# Minibinder design against a DUF7684 domain-containing protein from Pseudomonadota

Target sequence: MRYAHICLLNVFMKIEYLNIKPNAENLSVLSSEPFRAIVVVEEPVSPEWRHNLSRSLVKAGCLYMMAWGIEASSWDDSVDHANLEAFSYGDIPKEKCVMTTWHDNEPLEAVFTYSKRLAHHPVLDLEKTVIVHIASTSKESDYLSMYIDI

Starting binder: MKTEEEKKKIEEKLGGNKLYQKYLMAKLKLKEKKKKGETISKEEADKFLEIADELEEVVEVFSEGEEYGTKKFALAQHMLHNAYVIKELIEELK

Predicted complex (target, then binder):
Amino acid sequence: MRYAHICLLNVFMKIEYLNIKPNAENLSVLSSEPFRAIVVVEEPVSPEWRHNLSRSLVKAGCLYMMAWGIEASSWDDSVDHANLEAFSYGDIPKEKCVMTTWHDNEPLEAVFTYSKRLAHHPVLDLEKTVIVHIASTSKESDYLSMYIDI
Amino acid sequence: MKTEEEKKKIEEKLGGNKLYQKYLMAKLKLKEKKKKGETISKEEADKFLEIADELEEVVEVFSEGEEYGTKKFALAQHMLHNAYVIKELIEELK
Repeated sequence: MRYAHICLLNVFMKIEYLNIKPNAENLSVLSSEPFRAIVVVEEPVSPEWRHNLSRSLVKAGCLYMMAWGIEASSWDDSVDHANLEAFSYGDIPKEKCVMTTWHDNEPLEAVFTYSKRLAHHPVLDLEKTVIVHIASTSKESDYLSMYIDI
Repeated sequence: MKTEEEKKKIEEKLGGNKLYQKYLMAKLKLKEKKKKGETISKEEADKFLEIADELEEVVEVFSEGEEYGTKKFALAQHMLHNAYVIKELIEELK
């Protein structure tokens, strides 16, 4: 009973990591459920590539996006525009609105805390969080450990 | 202190999602002005401040009695943050 209880609790806490190289071709983000995205930007990318990834995130079911790193405010803009574009700049249904934040002058740990504590969607329970790491080098173990330990 | 009817009207603004889209558009417009190095007129600033004030009013009603960690508290904090962002952007553009 105690072992099985522990296993079931871990299944309900989902944190994933996706490393995407800057300006990589063939962006396809897939998710079986709505999710939070923590977009960690370590390298500059073209505006067109940023917008294409933002569209992919929204299409895949991202409903909360937190941007940190290089041009974080522009990533916030790109996801907001992708959300508006999906509805032809008309009314966005409340269950499809994407909440966005950007985080300047904070350590990444603060963004992870925000994700765990404050990044609730007004309509849907978001059980899955994806760290979308835009960098030439993977930091999967470090970032997953940091998120889990907060 | 607001009446129960006034509280219901304010809560209905959130249910319609129009306030969200309103402050989203305001934020995007102000950030675009900043990127272009533009300034803001008093008339424009007053219009955007009205949106920030509406957010703060809704936050007061929406967060009344809410505990940390609830969806309502989290939404209220997100809206309050955006009200401050709008006000900060206006000051930067003056």

All structures and outcomes here came from computational predictions evaluated at the interface, not from measurement.

## Helix 2 and the contacts around target H120

Round 1 installed Q21K in the starting binder, the initial template, and the result was predicted to be an equivalent binder. On binder helix 2, Q21 had packed against target L84 and I92 and hydrogen-bonded to the backbone of G90 and I92. Lysine instead bonded to the target's Y89 backbone and lay against G90, which may have compensated. The template was unchanged.

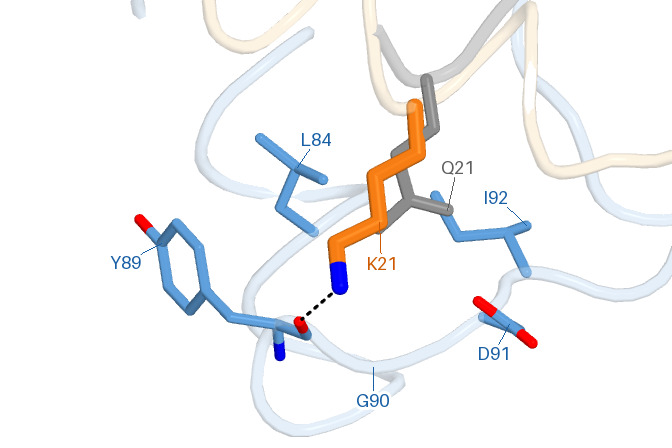
Q21K beside target L84 and Y89–I92, with the old side chain gray, the new one orange and target residues blue. Throughout, dashed lines are the polar contacts of just the one model drawn; the text follows the consensus of the predictions, so the two can differ.

In round 2, the model indicated that Y23A with G69D left the interface about as strong as the template's. Y23 had only grazed target M99, while the loop residue G69 had made a backbone hydrogen bond to target H120. Neither replacement kept a steady contact, so both interactions appeared dispensable. The pair was not kept.

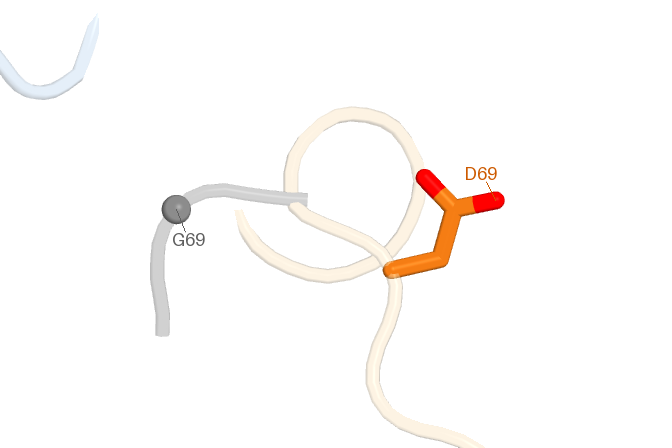
G69D, with the old binder laid onto the new pose and no target residue near enough to draw.

With L28K in place in round 3, predicted binding was far weaker than the template's. L28, on helix 2, had rested against target D77, D80 and H81. Lysine held no steady contact there despite the two nearby carboxylates, and binder L24 also lost its packing on target L84. The site seemed to need leucine's compact nonpolar surface more than a complementary charge.

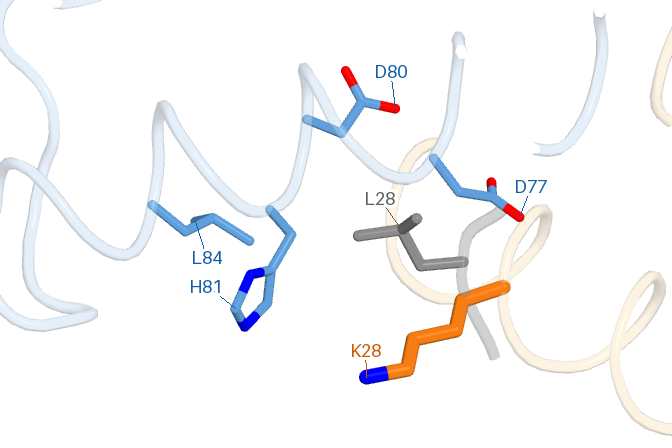
L28K near target D77, D80, H81 and L84.

Round 4 combined Q21R and A74V, and the binder's computed hold on the target was looser. Arginine formed a salt bridge with target D91 and touched G90, but gave up glutamine's backbone hydrogen bonds and its packing on L84 and I92. On binder helix 4, V74 met target L118 and H120 just as alanine had. Either mutation could have caused the decline, and both were dropped.

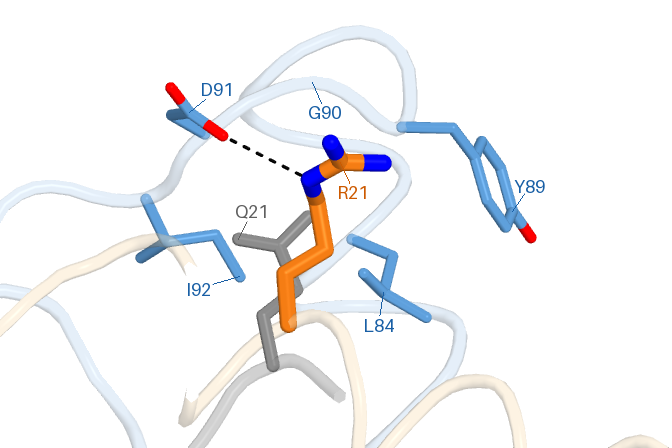
Q21R beside target L84 and Y89–I92.

Given Q21Y and L24I, the round 5 variant was expected to roughly equal the template. Tyrosine kept the packing on target L84 and, like lysine earlier, bonded to the Y89 backbone. Isoleucine at binder position 24 still touched target D80 but no longer L84. These rearrangements brought no net gain, and the template stayed.

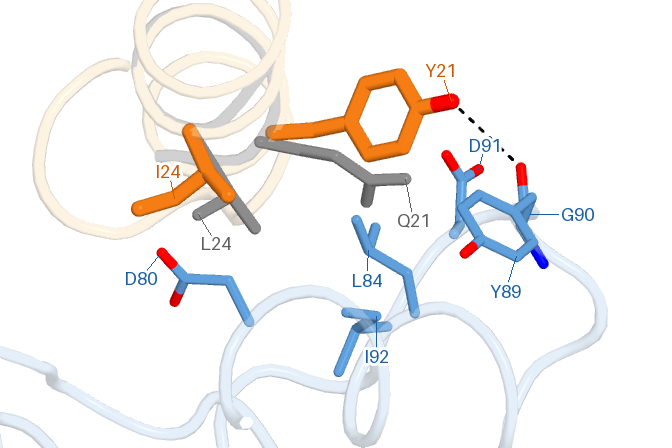
Q21Y and L24I with target D80, L84 and Y89–I92.

## Along the target's acidic helix

With L28K and V85I installed in round 6, the design was predicted to be a far inferior binder. In the template, L28 lay on target D77, D80 and H81, and V85 on helix 4 lay on target W102. The variant could not be placed reliably, so its contacts were unknown. Since L28K alone had been very damaging, the result said little about isoleucine.

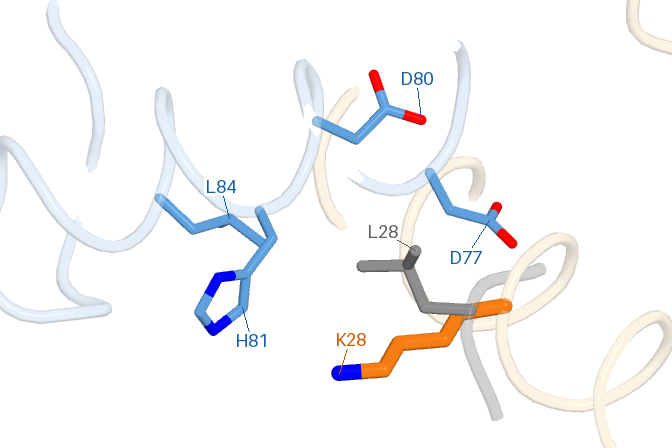
L28K with target D77, D80, H81 and L84.

The model suggested that L28Q, in round 7, greatly weakened the interface. Again no trustworthy binding pose emerged to replace leucine's fit against the target helix. Glutamine is polar but neutral, so the trouble at this position was probably the loss of nonpolar packing rather than lysine's charge in particular. L28 was retained.

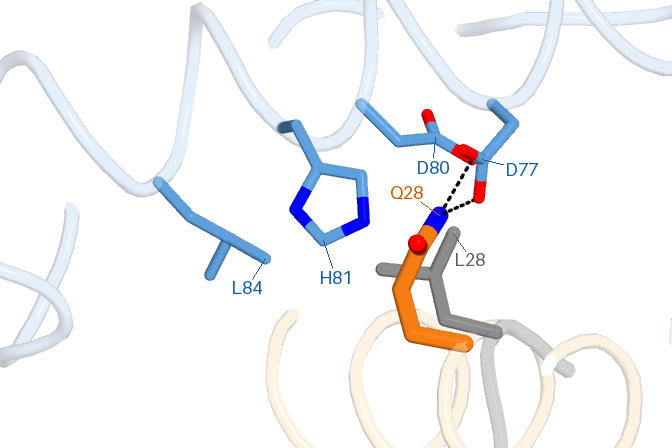
L28Q with target D77, D80, H81 and L84.

With K35R in place in round 8, modelled binding was about the same as the template's. K35, further along helix 2, had formed a salt bridge with target D77, whereas arginine found no lasting partner. The bridge apparently contributed little, perhaps because binder K31 also paired with D77. Lysine stayed.

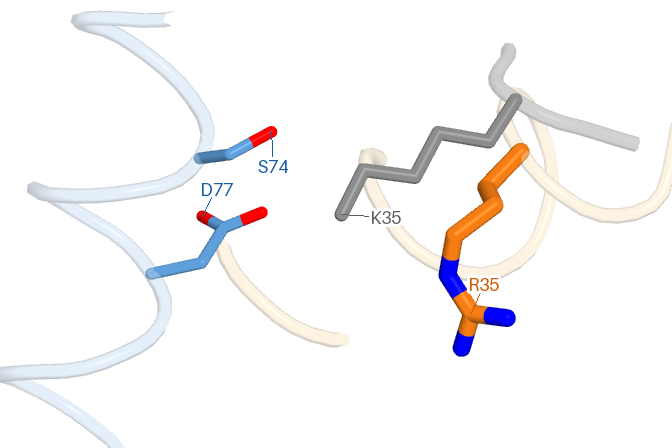
K35R near target S74 and D77.

## The interface margins and helix 4

Round 9 introduced A26L and I90L, leaving the predicted grip neither tighter nor looser. Neither binder position, on helices 2 and 4 respectively, touched the target steadily before or after, which fitted the neutral result. Neither mutation was carried forward.

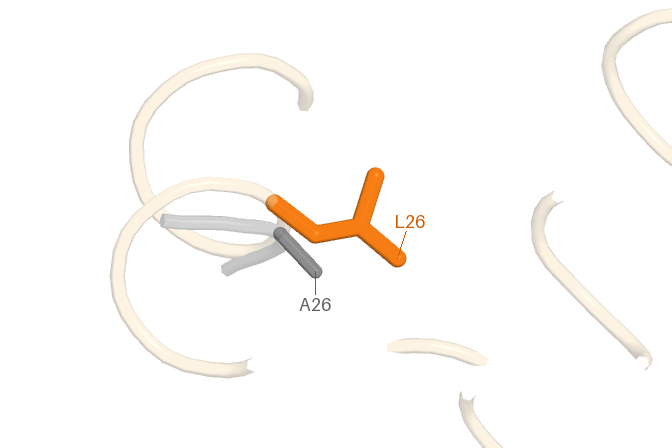
A26L, with no target residue near enough to draw.

Given Y23L and T70S in round 10, the variant was expected to match the template. Leucine lost tyrosine's faint contact with target M99, and serine brushed target H120 much as threonine had. Binder Y68 and F73 picked up packing on target L118, without an overall benefit. The template remained the starting design.

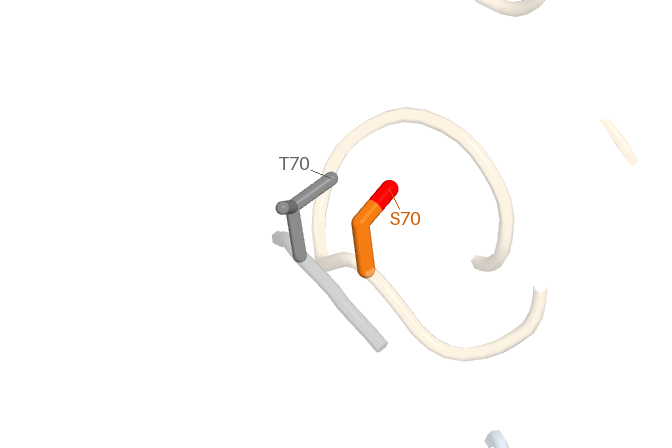
T70S, with no target residue close enough to appear.

With V85T installed in round 11, the design was predicted to be a superior binder. Threonine resembles valine in shape, with a hydroxyl replacing one methyl, and it packed on target W102 as valine had.

That unchanged contact did not explain the gain, though hydrogen bonds shifted elsewhere. Binder Y20 switched from the target's V98 backbone to that of T100, binder K71 bonded to the target's H121 backbone, and binder H78 bonded to target Y64. The V85T variant became the template.

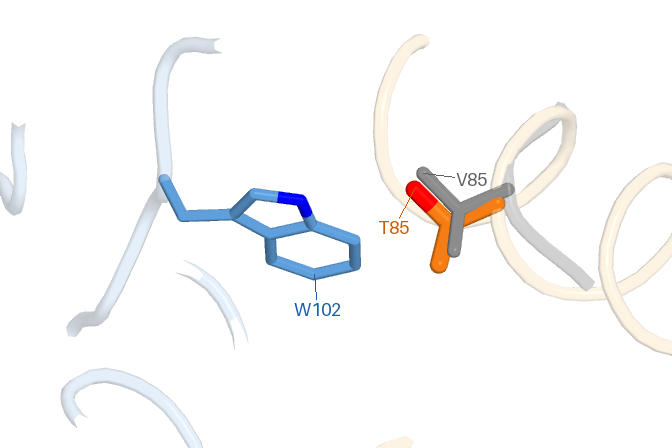
V85T against target W102.

## The end of helix 1 and the face of helix 2

In round 12, the model indicated that Q21I weakened the interface relative to the new template. Isoleucine touched only target D91, giving up glutamine's packing on L84 and I92 and both hydrogen bonds to the loop backbone. Its short, β-branched side chain may have been poorly shaped to reach along this loop. It was not kept.

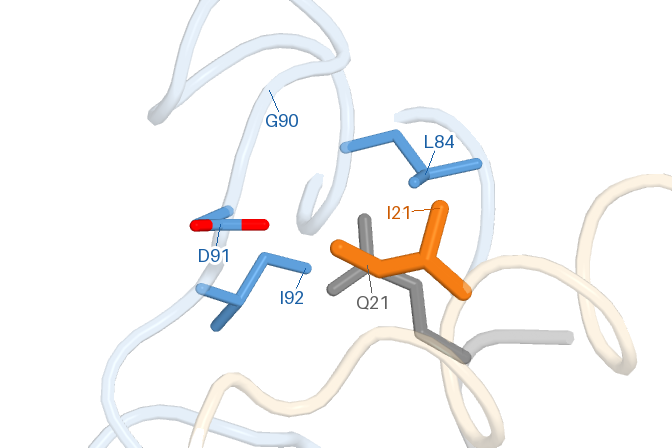
Q21I beside target L84, G90, D91 and I92.

With Q21W in place in round 13, computed binding was far weaker than the template's. Tryptophan packed on target L84, G90 and D91, but lost the contact with I92 and glutamine's hydrogen bonds. Binder N17 also came away from target C97. Tyrosine had been tolerated here alongside L24I, so the larger indole ring, rather than aromaticity itself, may have been the problem.

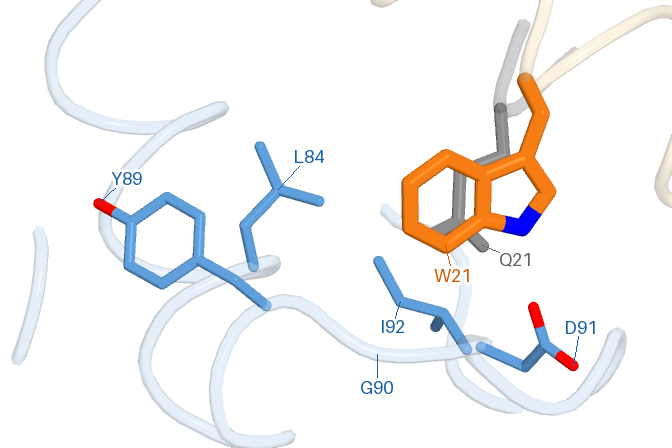
Q21W beside target L84 and Y89–I92.

Round 14 made the mutation M25V, with essentially no effect on the predicted hold. Methionine had packed against target L84, and the shorter valine made no steady contact. That packing seemed to matter little, and the template kept M25.

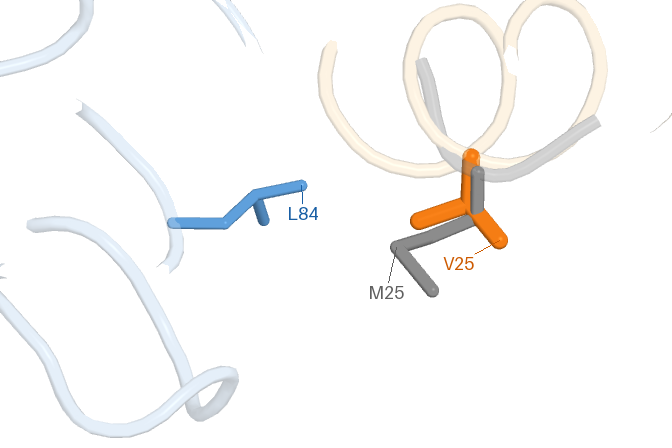
M25V near target L84.

Given N17K and K35W, the round 15 variant was expected to fall far short of the template. N17 had hydrogen-bonded to the target's I92 backbone and packed on K94 and C97. Lysine kept only the K94 contact, bringing two positive side chains together. W35 traded the salt bridge with target D77 for packing on H81.

Because that bridge had seemed expendable in round 8, N17K was a plausible cause, but tryptophan's bulk could not be ruled out. Both mutations were discarded.

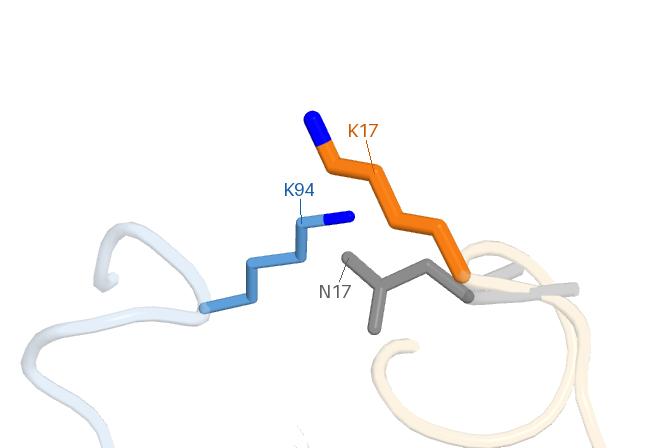
N17K near target K94, with the old binder laid onto the new pose.

With G15L and Q21M installed in round 16, the design was predicted to be a better binder than the template. G15, on helix 1, had scarcely reached target K94, whereas leucine packed against target P122. Methionine gave up glutamine's hydrogen bonds and L84 contact, but lay along target D91 and I92, a fit its flexible, unbranched chain may have allowed. Binder Y20 gained a hydrogen bond to target N83 and returned to the V98 backbone. Neither mutation was tested alone, so the credit could not be divided, and both were kept.

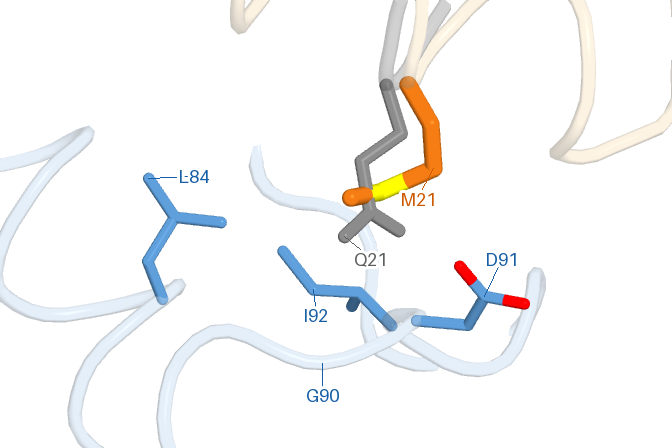
Q21M beside target L84, G90, D91 and I92.

## What the target wants from a binder

The best design carried G15L, Q21M and V85T. It had a confidently modelled interface and was predicted to bind far better than the start.

Final binder: MKTEEEKKKIEEKLLGNKLYMKYLMAKLKLKEKKKKGETISKEEADKFLEIADELEEVVEVFSEGEEYGTKKFALAQHMLHNAYTIKELIEELK

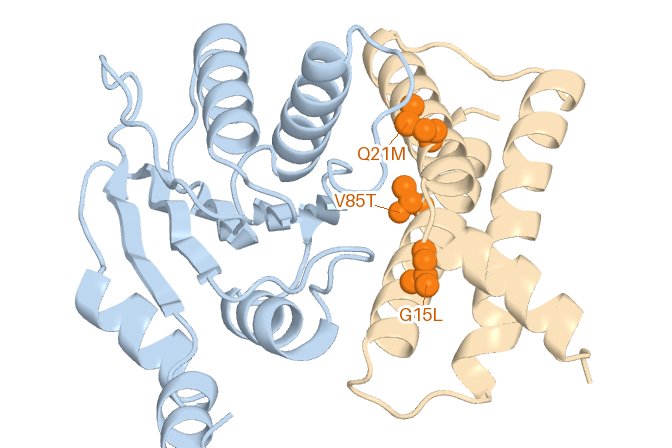
The final complex, with the target pale blue, the binder pale orange and side chains that differ from the start as orange spheres.

The predictions favored nonpolar packing by binder L28 against the target's acidic helix, with L24 beside it. Binder K27 and K31, never mutated, supplied positive charge to target D76, D77 and D80. Binder N17 bonded to the target's I92 backbone, while Y20 lay across target C97–M99 and helix 4 met target M99, T100, L118 and H120–P122.

The favored substitutions were threonine at binder position 85, against target W102, and the pairing of leucine at 15 with methionine at 21, against target P122 and the D91–I92 loop. Binder positions 23, 25, 26, 69, 70 and 90 tolerated the changes tried, as did 35 with arginine. The predictions argued against lysine or glutamine at 28, isoleucine or tryptophan at 21, and the combinations Q21R with A74V and N17K with K35W.